# Shaping a nanobody against acylphosphatase

The target is an acylphosphatase from Pseudomonadota, a small enzyme that hydrolyses acyl phosphates. The site is a stretch of helix, the turn that follows it, and neighbouring loops, one of them near the C-terminus.

Target sequence: MQFQNILQFDKARWMMAKRLTIEGRVQGVGYRASFAGTALALGLAGWVRNRRNGAVEACIDGDAAAIETIILWAKRGPPAALVRNVTIEDAGELLLSDGSFKILPTQ

Starting nanobody sequence: QGQLVESGGGLVQPGGSLRLSCADAGDKISISTVAWYRQAPGKERELVARISPNGSIYYADFVKGRFTISRDNAKSTLYLQMNSLKPEDTAMYYCARHELDGGGNPQEYWGQGTRVTVSA

Predicted complex (target, then binder):
């Protein structure tokens, strides 16, 4: 991969896209639905899904301030959730290109 | 509920243009995520275009280059300029506003829709 392509690879999009792994009592408590609604309200694109290991996983892309806001929300979650940990990683290219936010099937 | 009202739909030939409007009596267009969605008969509602609170704009892949979303904050109105219309664009078009309430909970508001028909 060319060094210049990495620097020019939609710099704002790359620097803003994040992948979250959310652990705790986070399934069966309305977490995905609330995450999706929060993402839409903040104008974020991406997706959220359950993982078979009990975690919730999300990918978010958009304005840096909006990403910071949803990360803070994710550490709390909806009232019924008990979030133990949120791991945040830089995401590569966002897989969703249509600007939507989706709830994906469990993986 | 009755806060968002769409207009501007109609019958148009392929290749034609329409401009949809969405008036927001709640006057929150400037501070909310606002979007156009569409639903064709027998299909799920899908995003057409979206403006984030910071002004960033996203378009669905199928409309890229043909439609332009915009807003007029002084008039509290969201627009969708639709050019080069195709029969596949035939659908009910909805305006929506997405926001967080004072407790940080997501809320969404929808208009009643305006019909667009593209046929020869």
């Amino acid at each position: 991969m060319q060094f210049q392509n990495i620097l020019q690879f939609d710099k704002a999009r790359w620097m803003m896209a994040k992948r979250l792994t959310i652990e705790g009592r986070v399934q069966g408590v309305g977490y995905r639905a609330s995450f999706a609604g929060t993402a839409l309200a903040l104008g974020l694109a991406g997706w959220v899904r359950n993982r078979r290991n009990g975690a919730v996983e999300a990918c978010i892309d958009g304005d840096a301030a909006a990403i910071e806001t949803i990360i803070l929300w994710a550490k709390r979650g909806p009232p019924a959730a008990l979030v133990r940990n949120v791991t945040i990683e830089d995401a590569g290219e966002l897989l969703l290109s249509d600007g939507s936010f989706k709830i994906l099937p469990t993986q | 509920q009755g806060q968002l009202v769409e207009s501007g739909g109609g019958l148009v030939q392929p290749g034609g243009s329409l401009r949809l409007s969405c008036a927001d009596a709640g006057d929150k267009i400037s501070i909310s995520t606002v979007a156009w969605y569409r639903q064709a008969p027998g299909k799920e509602r899908e995003l057409v275009a979206r403006i984030s609170p910071n002004g960033s704009i996203y378009y669905a892949d199928f409309v890229k280059g043909r439609f332009t979303i915009s807003r007029d904050n002084a008039k509290s109105t969201l627009y969708l300029q639709m050019n080069s219309l195709k029969p596949e664009d035939t659908a009910m078009y909805y305006c929506a506003r997405h926001e967080l309430d004072g407790g940080g909970n997501p809320q969404e508001y929808w208009g009643q829709g305006t019909r667009v028909t593209v046929s020869a």

All structures and effects on binding described here are computed predictions, not laboratory measurements. Residues are numbered sequentially along each chain, not by an antibody scheme. Each mutant is built from and compared with the parent sequence, meaning the best design so far.

## CDR3 and the target helix

If we introduce L100E, does binding go down? Yes, it is predicted to drop sharply. In the parent sequence, Leu100 of CDR3 rests against Thr38 and Ala41 on the target helix, whereas the mutant cannot be placed on the target with confidence. A likely reason is that the methyl groups on this patch suit leucine and offer nothing to offset burying a charge. Leu100 stays.

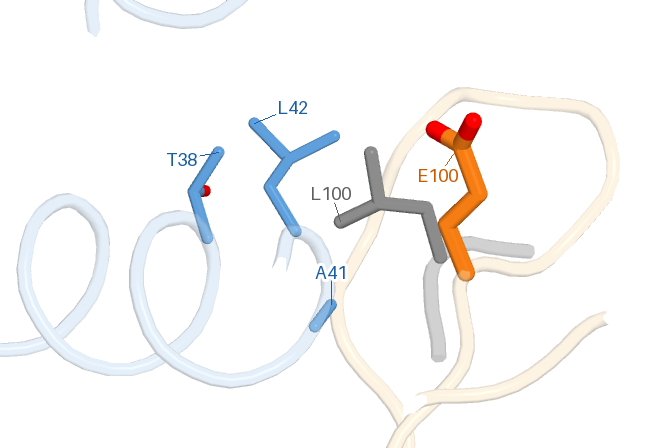
L100E near target Thr38, Ala41 and Leu42, with the mutant laid onto the parent's pose, the old side chain in gray, the new one in orange and the target residues in blue. Each close-up shows one of several predicted models, with close polar atoms joined by dashes; the text follows the consensus of the predictions, so the two can differ.

What would you expect H98F to do to binding, if anything? Probably strengthen it, according to the prediction. The binder's His98 lies against target Leu40, and Phe98 reaches Ala41 as well. A nonpolar ring plausibly matches these greasy side chains better than a polar imidazole does. Elsewhere, the binder's Tyr58 gains hydrogen bonds to the backbone of target Ser97 and Gly99. This mutant becomes the parent sequence.

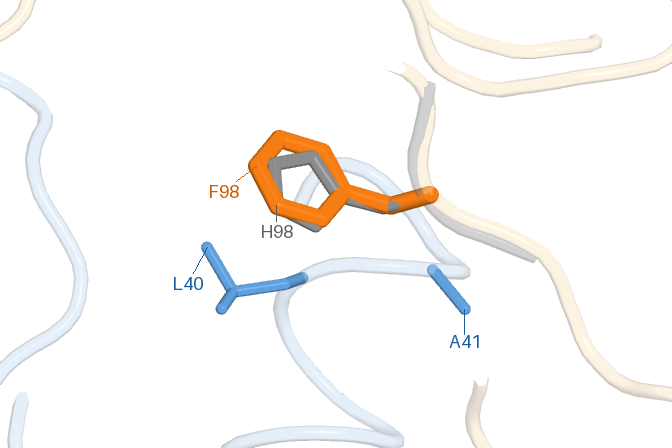
H98F beside target Leu40 and Ala41.

## CDR2 and CDR3 around the end of the helix

What is S52Y+F98I likely to do to binding? Likely diminish it greatly, as modelled. In the parent sequence, Ser52 only grazes target Gly43, while Phe98 covers target Leu40 and Ala41. No reliable arrangement emerges for the mutant. Tyrosine may crowd the turn, or branched isoleucine may fail to replace a flat ring, but the two effects cannot be separated. Neither substitution is kept.

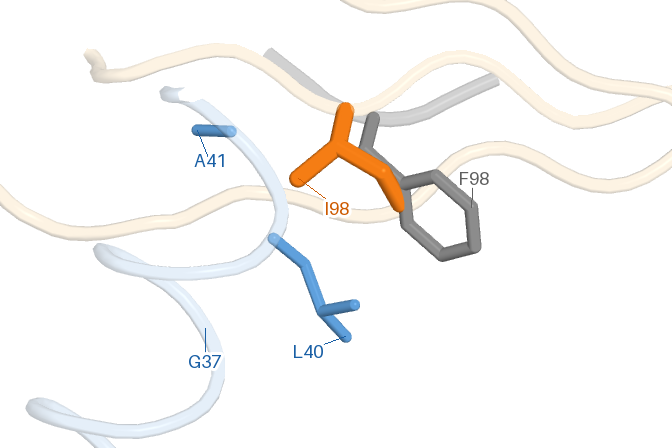
F98I with target Gly37, Leu40 and Ala41.

Say we engineer R50Y+Y58F into the binder: gain, loss, or no real change? A predicted loss. In the parent sequence, Arg50 lies against target Gly43 and hydrogen-bonds to the backbone of Gly99. The binder's Tyr58 covers target Asp98 and Gly99 and bonds to that loop's backbone.

The mutant docks differently. Its Tyr50 meets target Leu40 and bonds to the backbone of Phe101, and its Phe58 sits against target Lys102. This suggests that the original pair helps set the binder's orientation, though it does not show which substitution costs more. The parent sequence stands.

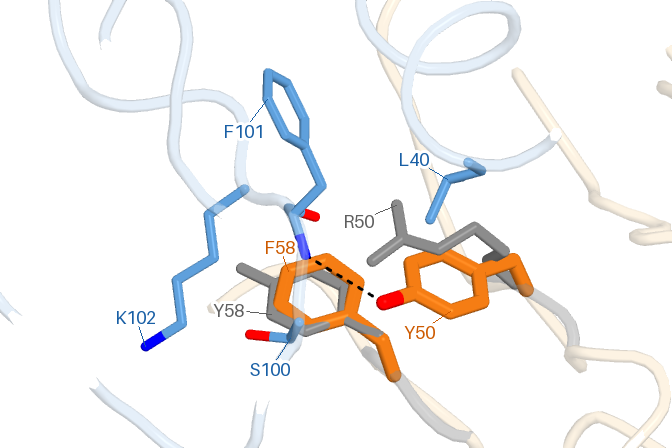
R50Y+Y58F with target Leu40, Ser100, Phe101 and Lys102, the old binder laid onto the new pose.

If we introduce E99V, does binding go down? No, it is predicted to go up. Binder position 99 only brushes target Ala41, whether it holds glutamate or valine. The gains appear nearby: the binder's Thr33 forms a backbone-to-backbone hydrogen bond with target Ala41, and its Leu100 reaches target Leu42. Valine favors an extended backbone and may steady the base of CDR3, helping indirectly. E99V joins H98F in the parent sequence.

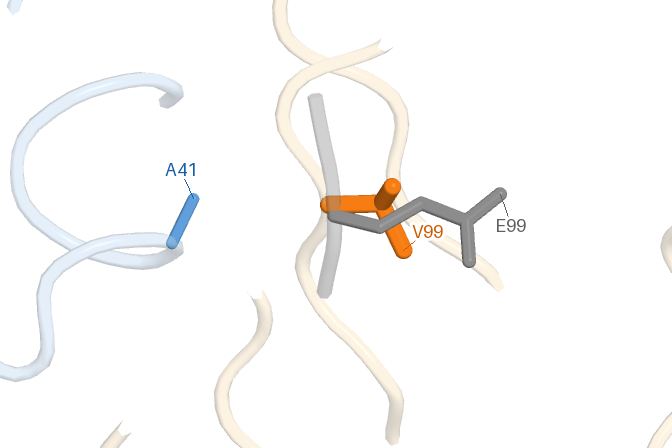
E99V beside target Ala41.

## CDR1, CDR2 and the target loops

What would you expect from N54R? Probably much weaker binding, the prediction says. The binder's Asn54 hydrogen-bonds to target Asp63. Arg54 makes a salt bridge with that aspartate and lies against it and target Ala65, which looks attractive in isolation. However, binder Thr33 loses its backbone-to-backbone bond with target Ala41, and binder Leu100 leaves target Leu42. Accommodating the long arginine may shift the binder on the helix, at a cost the salt bridge does not repay. Asn54 stays.

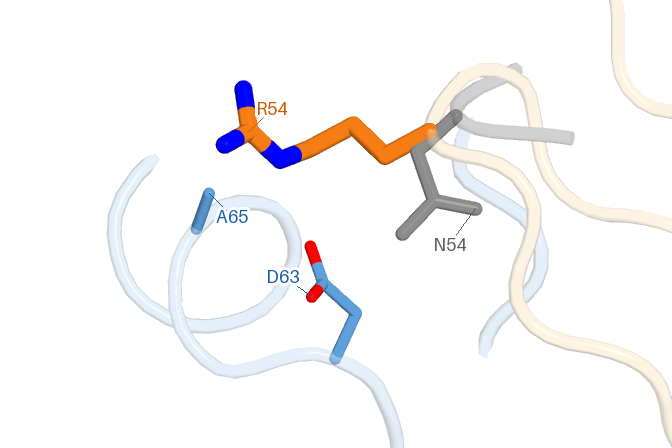
N54R with target Asp63 and Ala65.

What is I51G+Y58N likely to do? Likely diminish predicted binding by a wide margin. In the parent sequence, Ile51 has no lasting contact with the target, while Tyr58 lies on target Asp98 and Gly99 and bonds to their backbone. The mutant finds no convincing placement. Glycine could loosen the support beneath CDR2, and asparagine removes a broad contact surface, so either may be responsible. Both are discarded.

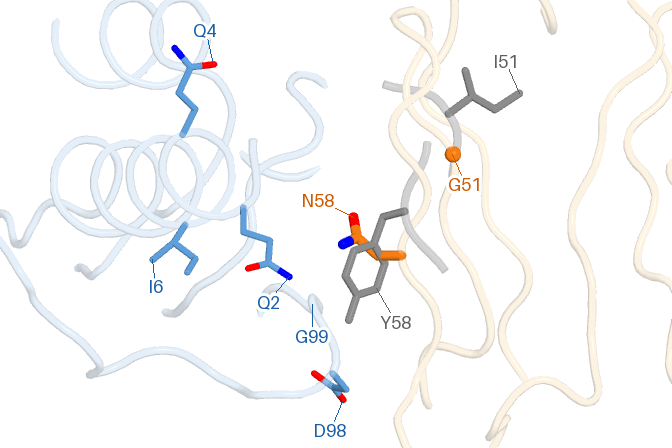
I51G+Y58N with target Gln2, Gln4, Ile6, Asp98 and Gly99.

Say we engineer Y58E alone: gain, loss, or no real change? A large predicted loss. With the binder's Tyr58 ring gone from target Asp98 and Gly99, the complex no longer takes a dependable shape. Glutamate lacks a flat face to lay on the loop, and its negative charge may also be repelled by the target's aspartate. The parent sequence keeps Tyr58.

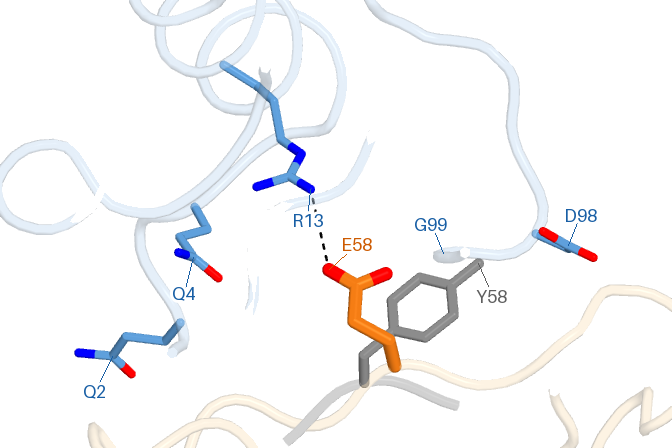
Y58E with target Gln2, Gln4, Arg13, Asp98 and Gly99.

If we introduce S32L, does binding go down? Yes, computed binding drops steeply. This CDR1 position makes only glancing contact with target Ala41, before and after. Around it, binder Thr33 stops resting on target Gly43 and binder Tyr58 loses its bond to the backbone of target Asp98, although binder Ser52 gains one to the backbone of Gly43. Leucine's bulk may disturb the neighbouring loops, but its own contacts do not explain the drop. Ser32 stays.

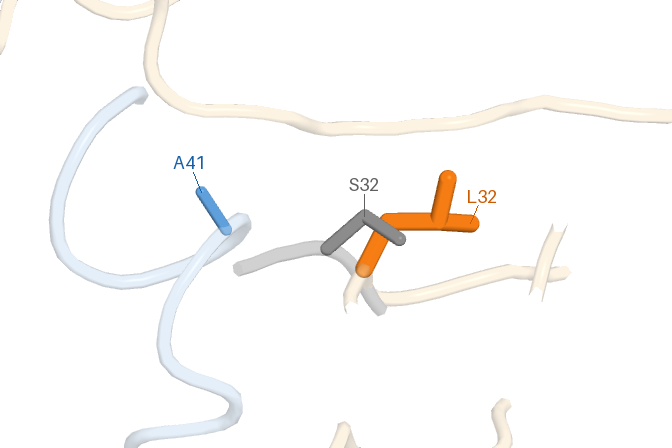
S32L beside target Ala41.

What would you expect Y58N to do by itself? Probably weaken binding a great deal, as predicted here. The binder's Asn58 still touches target Gly99, but it loses tyrosine's contact with target Asp98 and the hydrogen bonds to that loop. A new bond from binder Arg50 to the backbone of target Leu44 does not make up the difference. Y58N is thus damaging even without I51G, probably because a short amide covers too little of the loop. It is not kept.

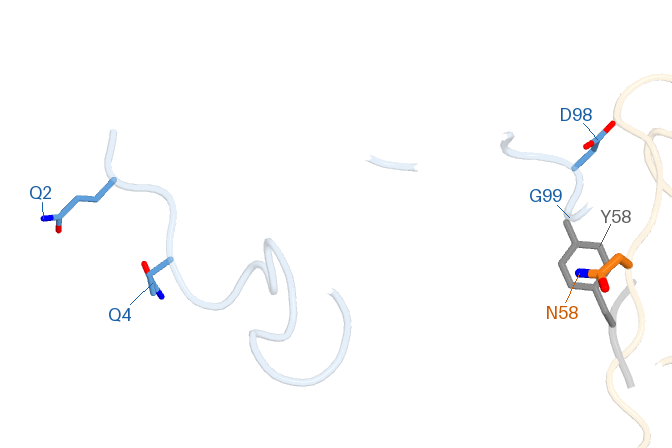
Y58N with target Gln2, Gln4, Asp98 and Gly99.

What is S52Q+S56F likely to do to binding? The prediction is a steep decline. The binder's Ser52 only skims target Leu42 and Gly43, whereas Gln52 presses against Gly43 and bonds to its backbone. Binder position 56 makes no consistent contact as serine or phenylalanine, and binder Tyr58 loses its bond to target Asp98. Extra bulk at either position may unseat CDR2 despite the added contact. The parent sequence is unchanged.

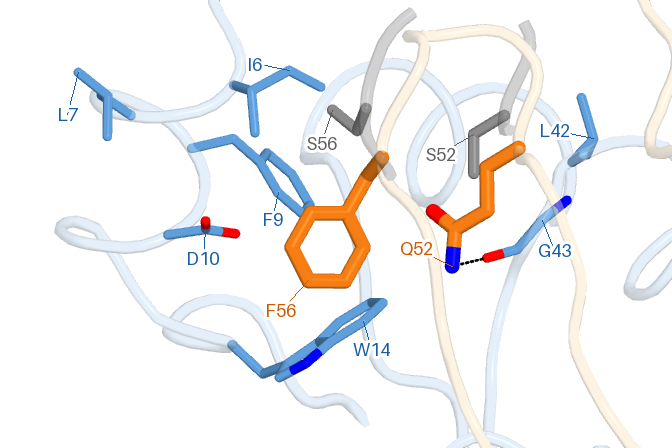
S52Q+S56F with target residues including Phe9, Trp14, Leu42 and Gly43.

Say we engineer S56L+I57Q: gain, loss, or no real change? A heavy loss in modelled binding. Neither position engages the target steadily, before or after, yet the hydrogen bonds around them rearrange. Binder Arg50, Ser52 and Asp61 gain bonds to target Leu44, Gly43 and Ser97, respectively. Meanwhile, binder Thr33 loses its backbone pairing with target Ala41, and binder Tyr58 its bonds to target Asp98 and Gly99. Residues outside the interface may therefore govern how CDR2 sits. Neither substitution is carried forward.

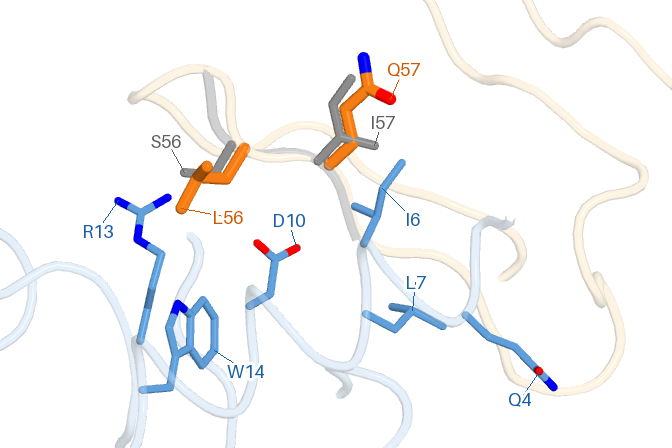
S56L+I57Q with target Gln4, Ile6, Leu7, Asp10, Arg13 and Trp14.

If we introduce G55M+Y58R, does binding go down? Yes, it is predicted to drop. Binder position 55 has no stable target contact in either form. Arg58 keeps touching target Gly99 but gives up tyrosine's other contacts, and it forms no salt bridge with target Asp98. Binder Arg50 gains a bond to the backbone of target Leu44, while binder Thr33 no longer rests on target Gly43. Positive charge seems not to replace the ring, although G55M may share the blame. The parent sequence stands.

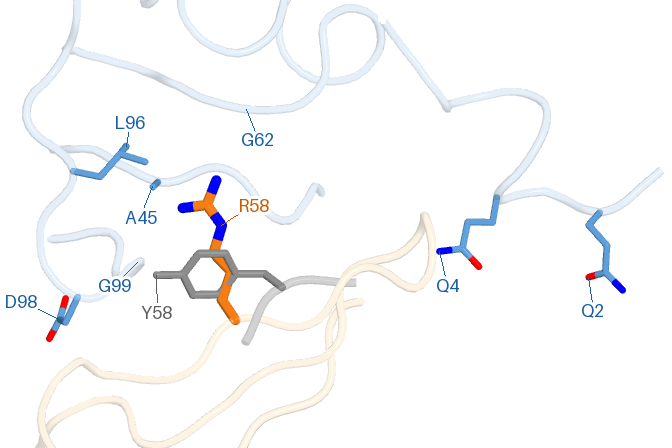
Y58R with target residues including Leu96, Asp98 and Gly99.

## CDR3 and the helix face at target Gly37

What would you expect P106S to do to binding? Probably weaken it severely, going by the prediction. The binder's Pro106 sits against target Ser34 and Gly37, and serine keeps only the Gly37 contact. Further away, binder Thr33 loses its bond to target Leu40 and its backbone pairing with Ala41, and binder Pro53 comes off target Leu42. Proline probably both fits the shallow space over the glycine and stiffens CDR3. Pro106 stays.

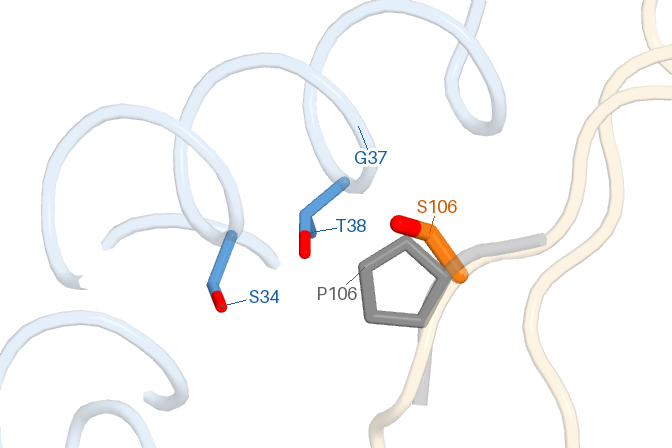
P106S with target Ser34, Gly37 and Thr38.

What is P106R likely to do? Likely diminish computed binding greatly. The compact ring against target Ser34 and Gly37 gives way to a long, charged side chain, and the mutant has no trustworthy docked position. Since small serine and large arginine both fare badly, proline's shape and rigidity seem to matter more than size alone. The substitution is dropped.

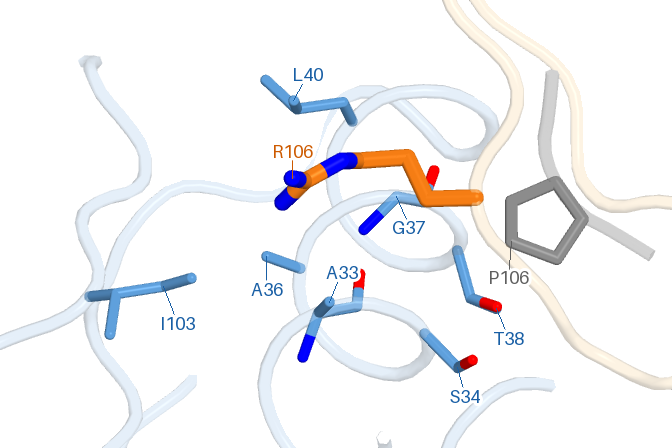
P106R laid onto the parent's pose, with target residues including Ser34, Gly37, Thr38 and Leu40.

Say we engineer G55L+P106Y: gain, loss, or no real change? A large predicted loss. In the parent sequence, Gly55 makes no regular target contact and Pro106 meets target Ser34 and Gly37. How the mutant would sit is uncertain. Losing proline could be enough, given the single substitutions at that position, but replacing glycine may also strain the CDR2 turn. Neither change is kept.

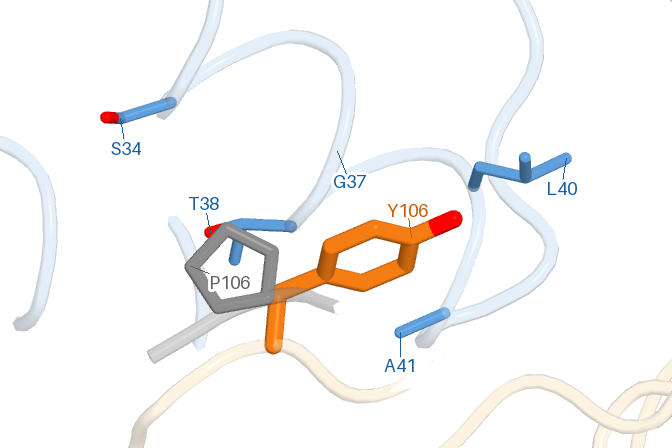
P106Y with target Ser34, Gly37, Thr38, Leu40 and Ala41.

## CDR2 and the rim of the interface

If we introduce I29S+S52A, does binding go down? No, predicted binding goes up. Binder position 29 has no persistent contact either way, and Ala52 brushes target Leu42 and Gly43 just as serine does, so the contacts do not explain the gain. Alanine may suit a close approach by staying small and shedding a hydroxyl, or Ser29 may relax CDR1. Both substitutions enter the parent sequence.

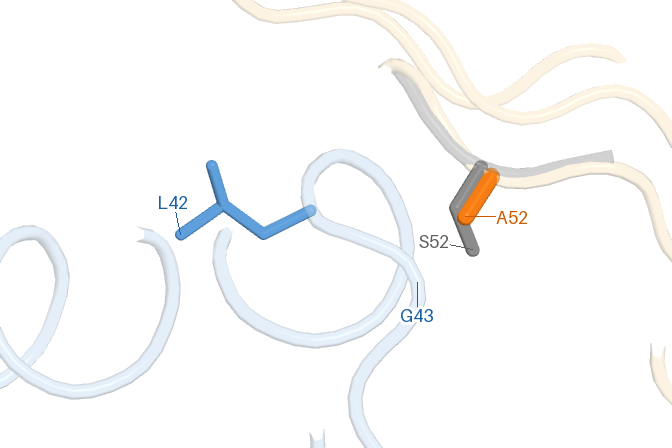
S52A beside target Leu42 and Gly43.

What would you expect Y58F+N105Y to do, if anything? Probably nothing, as predicted binding is about the same. The binder's Phe58 still lies on target Asp98 and Gly99, without tyrosine's hydrogen bonds. Its Tyr105 reaches target Pro79, where asparagine has no steady partner. The hydroxyl at position 58 may be dispensable, or the new contact may offset its loss. The parent sequence is retained.

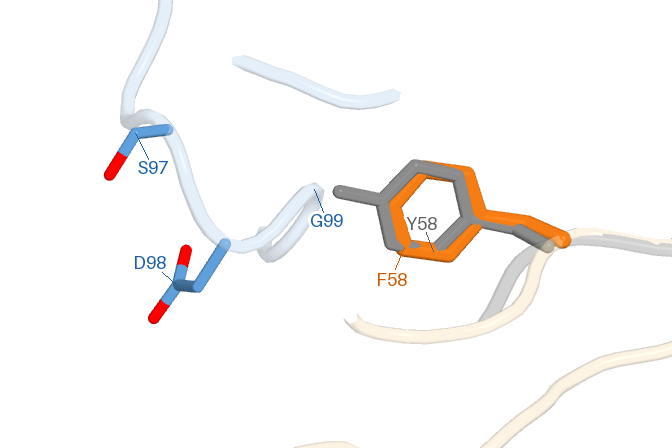
Y58F with target Ser97, Asp98 and Gly99.

What is Y58F+Q107S likely to do to binding? Likely enhance it, as modelled. The binder's Phe58 again keeps the ring on target Asp98 and Gly99 while giving up the hydrogen bonds. Binder position 107 has no lasting contact as glutamine or serine, but CDR3 appears to adjust: the backbone of Gly104 bonds to target Trp73, and Leu100 lets go of target Ala41 and Leu42. Neither substitution is tested alone, so the credit belongs to the pair, and both are kept.

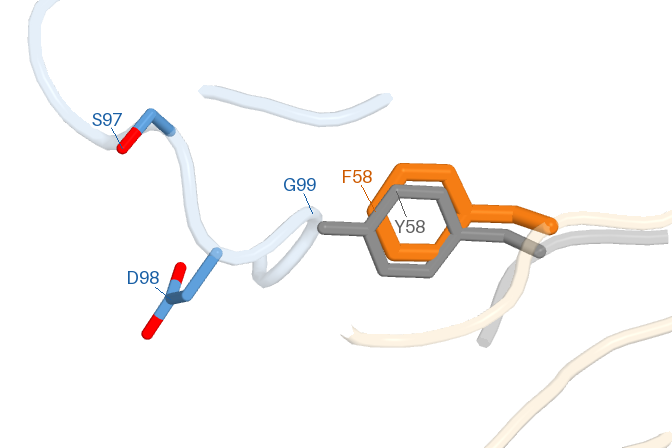
Y58F beside target Ser97, Asp98 and Gly99.

## The whole interface

The best design overall carries I29S+S52A+Y58F+H98F+E99V+Q107S. It is predicted to bind far better than the starting nanobody, and its interface is modelled with confidence.

Final sequence: QGQLVESGGGLVQPGGSLRLSCADAGDKSSISTVAWYRQAPGKERELVARIAPNGSIFYADFVKGRFTISRDNAKSTLYLQMNSLKPEDTAMYYCARFVLDGGGNPSEYWGQGTRVTVSA

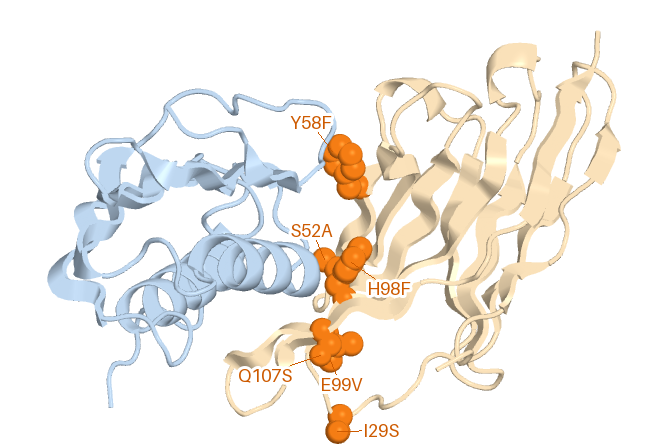
The whole final complex, with the target in pale blue, the binder in pale orange and the side chains that differ from the start as orange spheres.

Along the target helix, the predictions favor nonpolar side chains. These are phenylalanine at binder position 98 against target Leu40 and Ala41, leucine at 100 against target Thr38, and proline at 106 against target Ser34 and Gly37. Valine is preferred to glutamate at binder position 99, apparently in a supporting role.

Around the end of the helix, the favored design keeps its polar contacts. Binder Thr33 bonds to the backbone of target Leu40, Ala41 and Gly43, binder Arg50 to the backbone of target Gly43 and Gly99, and binder Asn54 to target Asp63. Binder Pro53 and Leu47 add contact with target Leu42 and Gly99, respectively. Of these binder residues, only Asn54 is tested by a single substitution.

On the target's Asp98 and Gly99, the predictions favor an aromatic ring at binder position 58, and its hydroxyl appears optional. They also lean toward a small residue at binder position 52, though that evidence comes entirely from paired substitutions, as does the case for serine at 29 and 107.

The predictions disfavor glutamate at binder position 58 or 100, asparagine at 58, arginine at 54, leucine at 32 and every tested replacement of Pro106. Mutants with added bulk at 55 or 56 also fare worse, always alongside another change. A new salt bridge or hydrogen bond is not enough to improve predicted binding here, so judge each substitution by what happens across the helix and loops together.